# Side-chain swaps in a minibinder against a Flavobacteriaceae lipocalin-like protein

A loop tyrosine, touched by five binder side chains at once, was the most distinctive residue of the starting site. It belonged to the target, a lipocalin-like domain-containing protein from Flavobacteriaceae, and its partner was a helical minibinder of 93 residues. Every structure and binding change described here came from computational prediction, and none was measured.

Target sequence: MKIKKLLPFIFGLIFTTISCSSDDVDLNPNYPSEFINTWLESYEESYGIYRPSDYKIFPESIYRQSYTFMINNECEYLVLSPVDAHYIEKGYWEYIEKDNVINIYNPDKELFKKLKVTSIAAELLQIE

Starting binder sequence: SIVDELYDEFDERELSEEQEAEIQEYLDEGDEYKAAAAELRFQARQYLEELRDNGYDVKEVLQELVIELNQDDDPGAERLMVVLRELQEEYNQ

Structure prediction before any mutation:
């Protein structure tokens, strides 16, 4: 009765193929710190004007767009739907300085929206 | 109410065969809410284009409608608001 060694399988496993998964989007990690905030659309002022969530007491509205940009390219955004309940979705973001654009990606890392930034300051985010 | 007035105006818009086919696809799939949203979006866009052809500033009209709708408690205001806000984004691009 001979014992077959499984050592060949172990060597086959050593292929430790450093096959990096490339299904993740490489996001630009550089952004002005002013973007890090929770921004509420102040559409009563004008279209595309966003203010920090503590800027004022905003009138109640379930239609008020919201973006929270966080460190490590993480974000949350309000999904508005004419057919379903509105909800906050967690996703990813990056800032492309040369184009003044924020790219927002959904949880599956698909491009969800591009925001053209025309102004950024401590209490103002203006989107075209 | 502004909601009733807008729906009355939008119901008068005649949609293209292509637009009607899209709405019908949603209906064939049993998605009445998506069909209603698509119809409203097509009608509202056509209404706004007619206003623009008659010299109105559509961006300003949309802003005024959004402000007025935000103060309306009518359940129909919710769908209108979302659709008009989508169009507002389109016209401001």
């Amino acid at each position: 009765m001979k014992i077959k060694k499984l050592l060949p399988f172990i060597f086959g496993l050593i292929f430790t193929t450093i096959s990096c998964s490339s299904d993740d989007v490489d996001l630009n990690p550089n952004y002005p710190s002013e973007f890090i905030n929770t921004w509420l659309e102040s559409y009563e002022e004008s279209y595309g004007i966003y203010r920090p969530s503590d800027y004022k007491i905003f009138p109640e509205s379930i239609y008020r767009q919201s973006y929270t940009f966080m460190i490590n390219n993480e974000c949350e955004y309000l999904v508005l739907s004419p057919v379903d309940a509105h909800y906050i979705e967690k996703g990813y973001w990056e800032y492309i300085e040369k184009d003044n654009v924020i790219n927002i990606y959904n949880p599956d890392k698909e491009l969800f929206k591009k925001l053209k930034v025309t102004s950024i300051a401590a209490e103002l985010l203006q989107i075209e | 109410s502004i909601v009733d007035e807008l729906y009355d105006e939008f119901d008068e818009r005649e949609l293209s065969e292509e637009q009607e086919a899209e709405i019908q696809e949603y209906l064939d799939e049993g998605d009445e809410y998506k069909a209603a949203a698509a119809e409203l979006r097509f009608q509202a866009r056509q209404y706004l284009e007619e206003l623009r052809d008659n010299g109105y500033d559509v961006k300003e009209v949309l802003q005024e409608l959004v402000i007025e709708l935000n103060q309306d408690d009518d359940p129909g205001a919710e769908r209108l608001m979302v659709v008009l806000r989508e169009l507002q984004e389109e016209y401001n691009q």

That tyrosine, target Tyr43, met Gln63, Val66, Ile67 and Asn70 of binder helix 4 and Arg85 of helix 5. Helix 5 also lay against target Tyr47, Tyr63, Ser81 and Pro82 and formed salt bridges with Glu41 and Lys113. Helix 3 covered target Pro82 and Val83. This binder was the first working design, the best so far, against which a trial was judged.

## 1. Ile67His and Val82His

Binder Ile67 had rested on target Tyr43 and Glu44, and binder Val82 on target Tyr63, Ser81 and Pro82. Changing both to histidine was predicted to diminish binding sharply, and the swaps were dropped. The variant could not be placed reliably on the target. Polar rings may have suited these aliphatic positions poorly, though neither swap was tested alone.

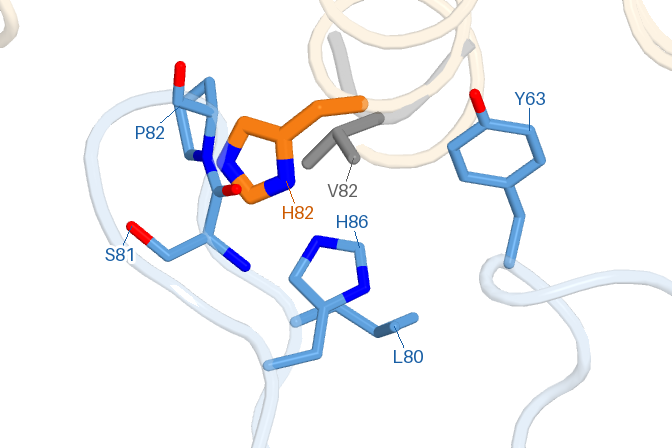
Val82His overlaid on the earlier pose near target Tyr63, Ser81 and Pro82, with the old side chain gray, the new one orange and target residues blue. These views use one predicted model apiece and draw its polar contacts as dashes; the description keeps to bonds found in a majority of the models.

## 2. Glu78Tyr

Glu78, on binder helix 5, had only grazed target Ile62. Tyrosine here was predicted to boost binding greatly, and it entered the working design. Tyr78 lay against target Ile62, Tyr63 and Ser81 and hydrogen-bonded to the backbone of Ser81 and Asp84. Binder Arg85 also gained a hydrogen bond to the backbone of target Tyr63. The ring probably filled a space between two target loops that glutamate had left open.

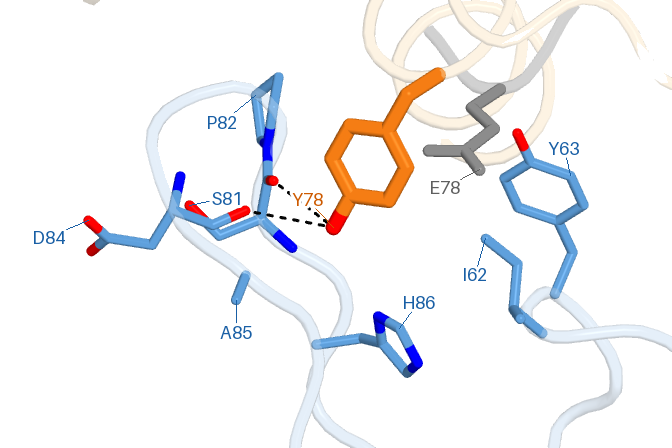
Glu78Tyr among target Ile62, Tyr63, Ser81 and Asp84.

## 3. Arg41Met and Gln88Glu

Binder Arg41, on helix 3, had brushed target Pro82, while Gln88, on helix 5, had leaned on target Tyr47. The pair was predicted to diminish binding greatly and was discarded. Met41 had no lasting target contact, Glu88 stayed on Tyr47, and binder Arg85 lost its backbone hydrogen bond, although helix 4 gained contacts. Both swaps made the binder more negative, perhaps a liability against an acidic site, but the contacts did not settle the cause.

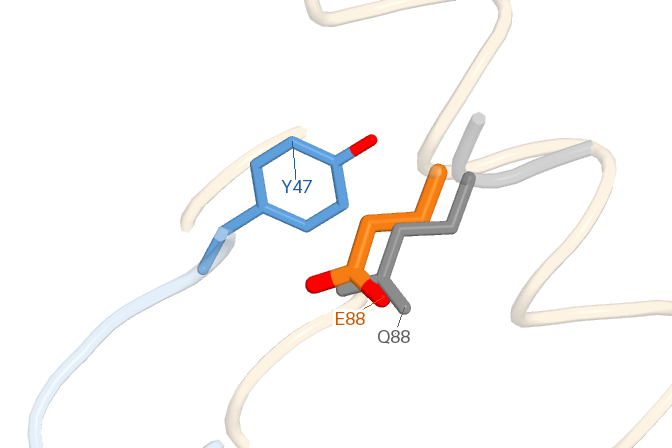
Gln88Glu beside target Tyr47.

## 4. Lys34Arg and Gln93Arg

Lys34, on binder helix 3, had just reached target Val83, and the binder's terminal Gln93 had skimmed target Glu128. Predicted binding stayed about level, so the working design stood. Arg34 settled against Val83, whereas Arg93 found no consistent partner. These changes at the rim apparently added little.

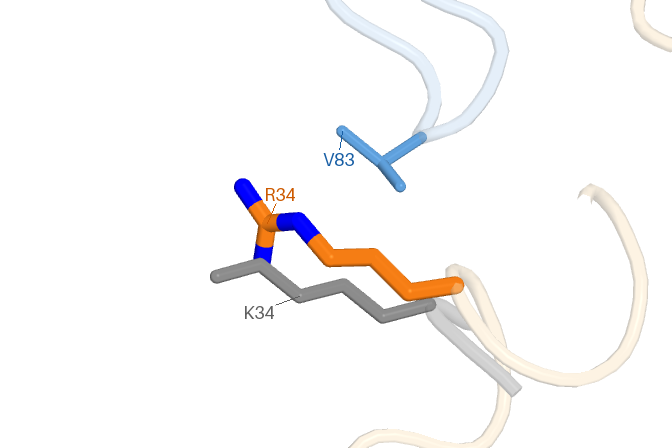
Lys34Arg next to target Val83.

## 5. Lys34Tyr and Arg85Lys

Binder Lys34 had made glancing contact with target Val83. Binder Arg85 had held a salt bridge to target Glu41 and a hydrogen bond to the backbone of Tyr63. Together the swaps were predicted to boost binding, and both were carried forward.

Tyr34 rested on Val83. Lys85 kept both polar links and also lay against target Tyr63 and Leu80, while binder Val66 regained target Tyr43. Added nonpolar contact was a plausible reason, but the credit could not be divided between the swaps.

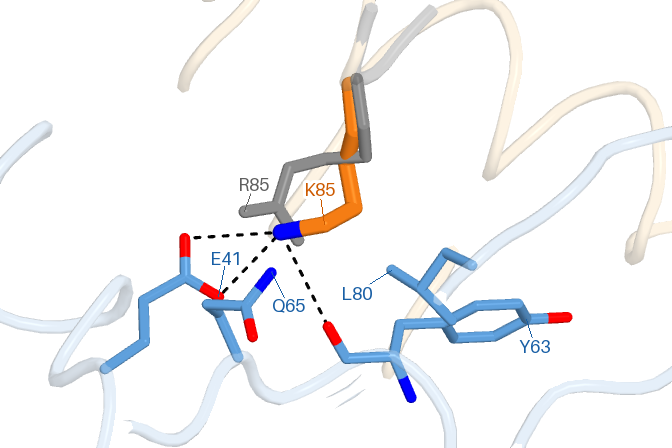
Arg85Lys with target Glu41, Tyr63, Gln65 and Leu80.

## 6. Tyr78Phe and Asn92His

Binder Tyr78 had touched target Ile62, Tyr63, Ser81 and Pro82, with a hydrogen bond to the Ser81 backbone. Asn92, late in binder helix 5, had sat against target Tyr47. The swaps left predicted binding essentially unchanged and were not kept. Phe78 met target Ile62, Pro82 and His86, His92 remained on Tyr47, and binder Lys85 lost target Leu80. The ring at position 78 seemed to matter more than its hydroxyl.

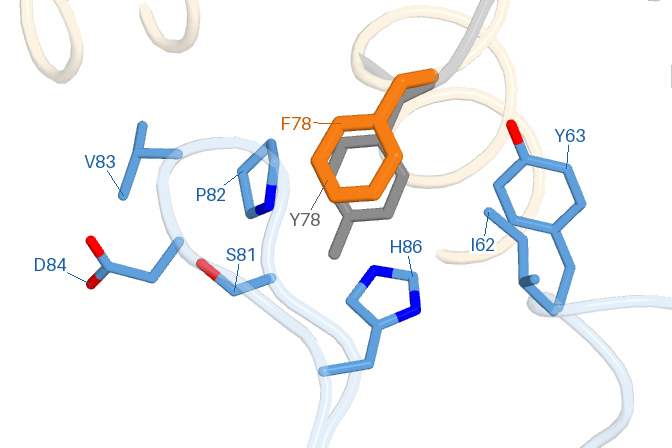
Tyr78Phe amid target Ile62, Tyr63, Pro82 and His86.

## 7. Gln88Glu and Asn92His

Binder Gln88 and Asn92 had both leaned on target Tyr47. No appreciable change in binding was predicted, and the working design was retained. Both new residues still touched Tyr47, although Glu88 sat near the like charge of target Glu41. Binder Tyr78 gained hydrogen bonds with target Tyr63 and His86, while binder Lys85 lost its bond to Tyr63, so gains and losses may have cancelled. Glutamate at 88 was tolerable in this setting, making it an incomplete explanation for trial 3.

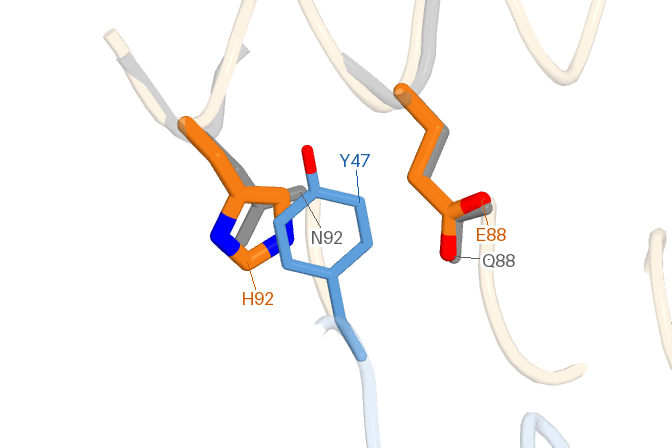
Gln88Glu and Asn92His alongside target Tyr47.

## 8. Tyr78Thr and Lys85Arg

Binder Tyr78 had spanned the target loops bearing Ile62 and Ser81, and binder Lys85 had engaged target Glu41, Tyr63 and Leu80. This combination was predicted to diminish binding severely and was set aside. Thr78 reached only target Tyr63, through packing and a hydrogen bond. Arg85 kept the polar links but lacked lysine's packing. Lost surface contact was the likely cost, and either swap could have contributed.

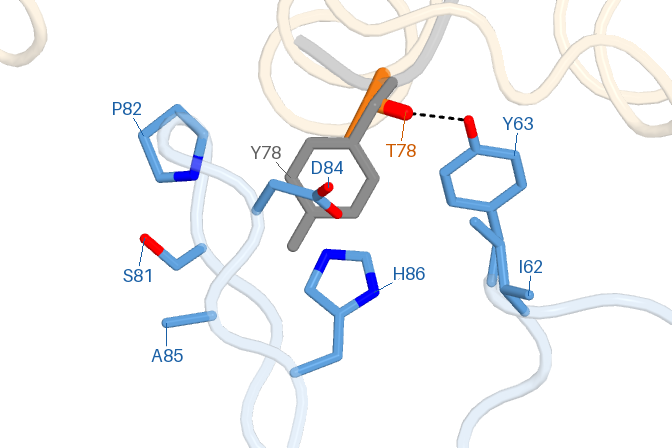
Tyr78Thr with target Ile62, Tyr63, Ser81 and Pro82.

## 9. Phe10Met

Phe10, on binder helix 1, had made no persistent contact with the target. With methionine there, predicted binding was much the same, and the swap was not adopted. Met10 also stayed clear of the target, which probably explained the result. Binder Val66 slipped off target Tyr43 at no evident cost.

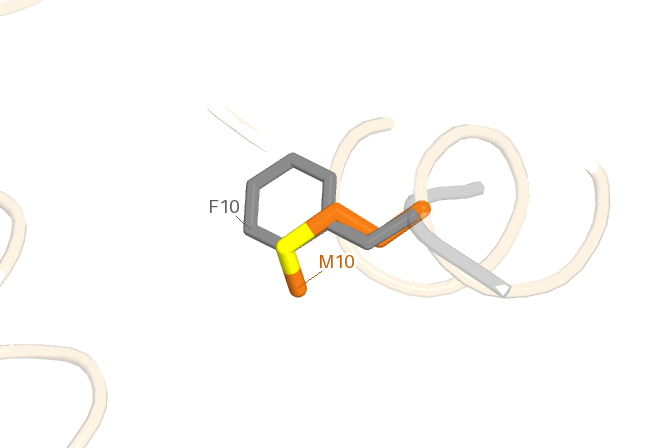
Phe10Met, with no target residue near enough to draw.

## 10. Ile67Leu and Arg79Val

In the working design, binder Ile67 had only brushed target Tyr43 and Glu44, and Arg79, on helix 5, had rested on target Pro82. Binding was predicted to hold steady, and neither swap was kept. The binder shifted, with Leu67 against Tyr43 and Val79 hardly reaching Pro82. Closer packing at one position may have offset looser packing at the other.

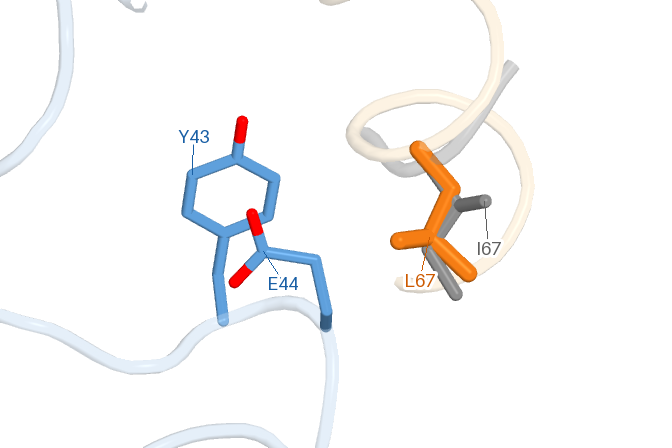
Ile67Leu near target Tyr43 and Glu44, with the old binder overlaid on the new pose.

## 11. Gln63Phe and Asn70Lys

On binder helix 4, Gln63 had hydrogen-bonded to the backbone of target Tyr43. Binder Asn70 had lain against that tyrosine and hydrogen-bonded to both it and target Ser61. Replacing the two was predicted to diminish binding drastically, so the working design stayed. No trustworthy pose emerged from which to read contacts. A long, charged lysine might have failed to reproduce asparagine's bonds, but the phenylalanine could not be cleared of blame.

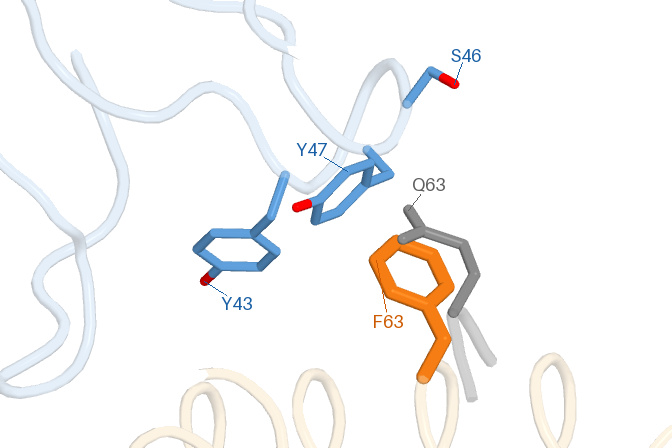
Gln63Phe overlaid on the earlier pose beside target Tyr43, Ser46 and Tyr47.

## 12. Tyr78Phe

This single swap removed the hydroxyl from binder Tyr78, a residue that had packed between two target loops and bonded to the Ser81 backbone. Predicted binding scarcely moved, and tyrosine was retained. Phe78 lacked the hydrogen bond but touched target Ile62, Tyr63, Ala85 and His86. This suggested that aromatic packing supplied most of the gain in trial 2.

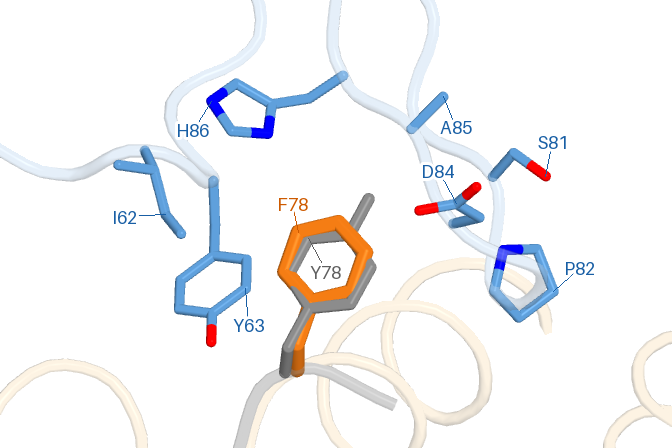
Tyr78Phe among target Ile62, Tyr63, Ala85 and His86.

## 13. Gln63Trp and Glu89Thr

Binder Gln63 had bonded to the backbone of target Tyr43, while Glu89, on helix 5, had touched target Tyr47 and paired with Lys113. The prediction was for roughly equal binding, and the swaps were left behind. Trp63 preserved the backbone bond and reached target Ser46, and binder Ile67 packed more closely on target Tyr43 and Glu44. Thr89 lost the salt bridge, which was either dispensable or offset by the new contacts.

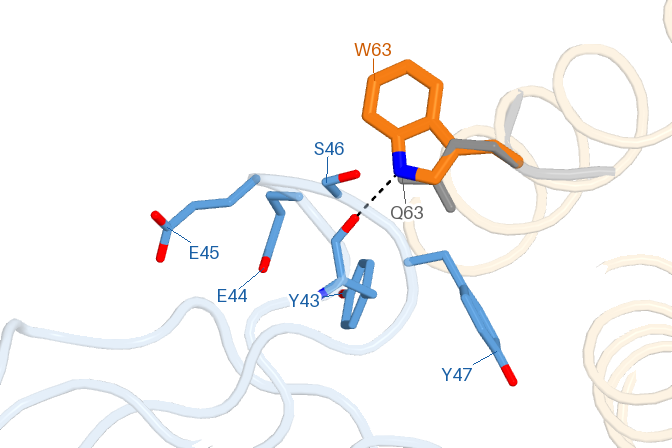
Gln63Trp by target Tyr43, Glu44 and Ser46.

## 14. Met81Ile and Gln93Asn

Met81, on binder helix 5, had pressed against target Tyr63, and binder Gln93 had lacked a regular partner. These swaps had little effect on predicted binding and were not carried on. Ile81 kept the Tyr63 contact, suggesting that another aliphatic residue could serve. Asn93 merely skimmed target Tyr47 and Glu128. Elsewhere, new hydrogen bonds to target Asp84 and His86 came with lost packing on Tyr43 and Leu80.

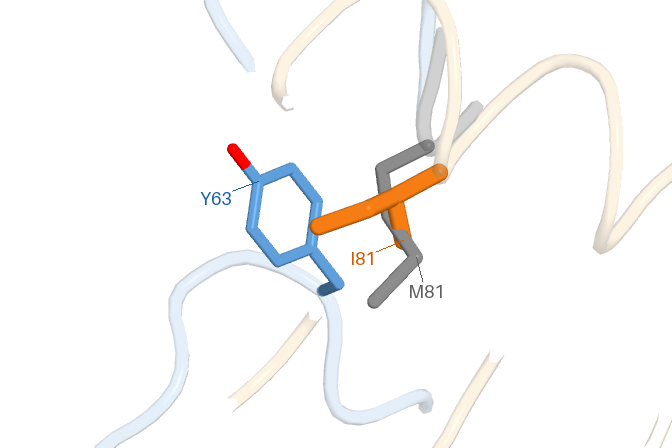
Met81Ile beside target Tyr63.

## 15. Tyr33Leu and Asn92Asp

Tyr33, on binder helix 3, had covered target Val83, and binder Asn92 had touched target Tyr47. The two swaps were predicted to diminish binding steeply and were rejected. The pose moved, though Leu33 stayed on Val83 and Asp92 met both Tyr47 and target Glu128. Repulsion between Asp92 and Glu128 was one possible cause, but the leucine's share was unknown.

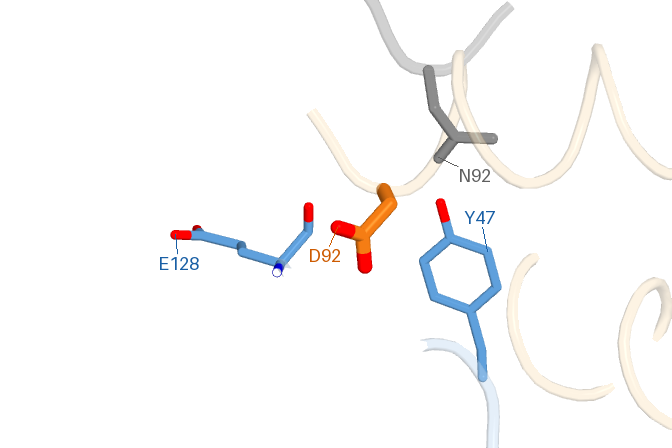
Asn92Asp near target Tyr47 and Glu128, with the old binder superposed on the new pose.

## 16. Glu89Ser

Binder Glu89 had formed a salt bridge with target Lys113 and rested on Tyr47. Serine was predicted to leave binding about where it was, and glutamate stayed in the working design. Ser89 made no salt bridge and only grazed Tyr47. The charge pair evidently contributed little, perhaps because water competes well for such pairs at an interface edge.

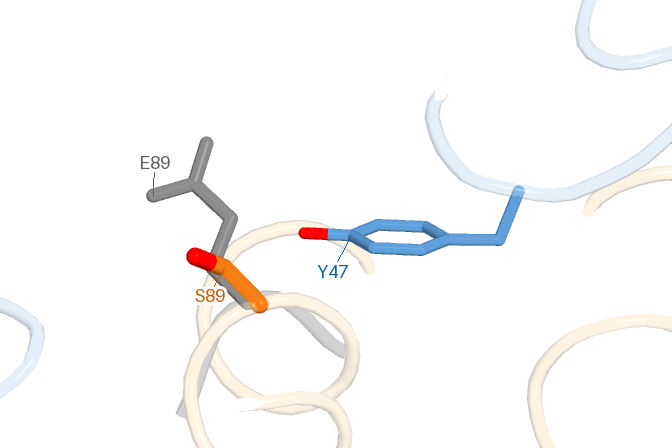
Glu89Ser by target Tyr47, with the old binder placed on the new pose.

## 17. Arg41Phe and Tyr78Leu

Binder Arg41 had lightly touched target Pro82, and binder Tyr78 had contacted target Ile62, Tyr63, Ser81 and Pro82. The pair was predicted to diminish binding and was dropped. In a shifted pose, Leu78 retained only Tyr63, while Phe41 met target Phe11, outside the usual site. Like threonine, leucine may have been unable to span both loops, although losing Arg41 could also have mattered.

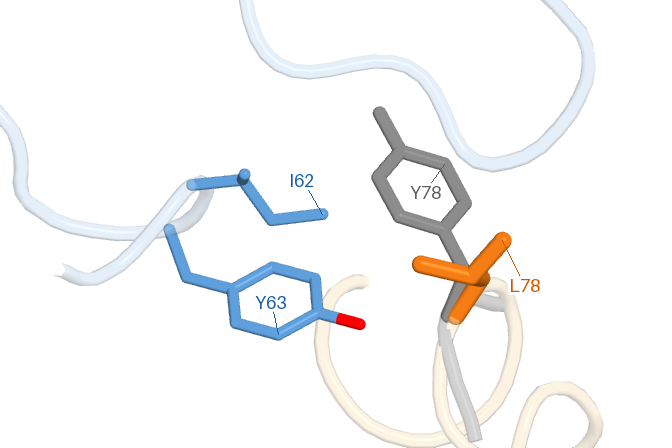
Tyr78Leu with target Ile62 and Tyr63, the old binder overlaid on the new pose.

## 18. Tyr33Glu and Asn92His

Binder Tyr33 had lain on target Val83, and binder Asn92 on target Tyr47. These swaps were predicted to boost binding, and both joined the working design. Glu33 and His92 kept the same partners, so the contacts did not explain the gain. His92 had appeared in two neutral trials, which hinted at a role for Glu33 or the combination, but neither swap was isolated.

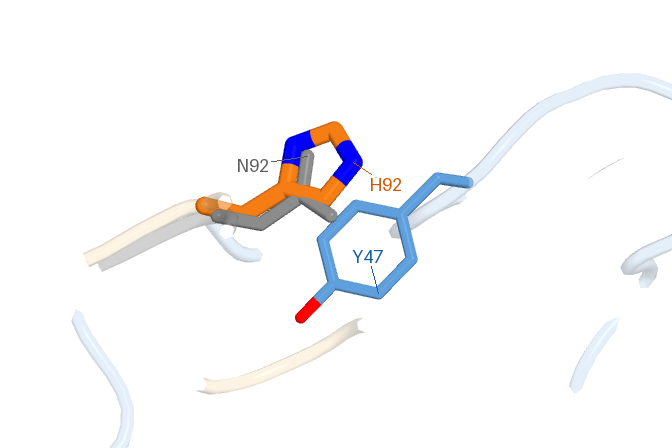
Asn92His next to target Tyr47, with the old binder superposed on the new pose.

## The final design

The best design came from trial 18 and carried Tyr33Glu, Lys34Tyr, Glu78Tyr, Arg85Lys and Asn92His. Together they were predicted to boost binding greatly over the start, and the interface was modelled with confidence.

Final binder sequence: SIVDELYDEFDERELSEEQEAEIQEYLDEGDEEYAAAAELRFQARQYLEELRDNGYDVKEVLQELVIELNQDDDPGAYRLMVVLKELQEEYHQ

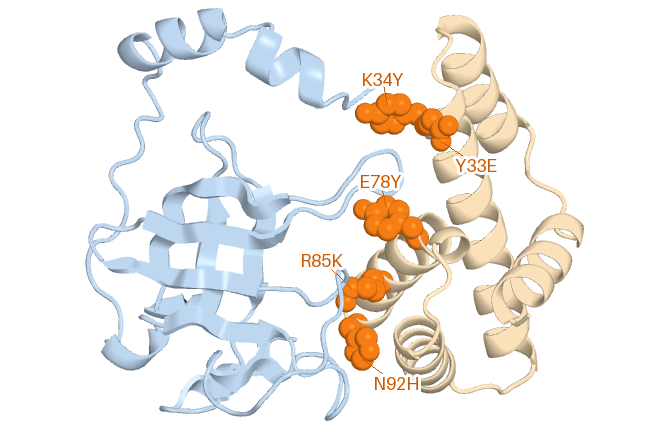
The whole final complex, with the target pale blue, the binder pale orange and side chains that differ from the start as orange spheres.

## What this target wanted from a binder

The predictions most clearly favored an aromatic ring at binder position 78, between the target loops bearing Ile62 and Ser81. Tyrosine and phenylalanine served about equally. Along the same helix, the favored design had aliphatic residues at 81 and 82 against target Tyr63 and the Pro82 loop. Lysine at 85 paired with target Glu41 while packing on Tyr63 and Leu80, and it was favored jointly with tyrosine at 34, over target Val83.

Glutamate at binder position 33 and histidine at 92 were likewise favored as a pair, touching target Val83 and Tyr47 respectively. Target Tyr43 was held by hydrogen bonds from binder Asn70 and from position 63, where glutamine or tryptophan sufficed. Binder positions 10, 89 and 93 tolerated the swaps tried.

The predictions disfavored variants with threonine or leucine at 78, histidines at 67 and 82, phenylalanine at 63 with lysine at 70, leucine at 33 with aspartate at 92, or a hydrophobic replacement for binder Arg41. All of these came from paired swaps, so the warnings applied most firmly to the combinations tested.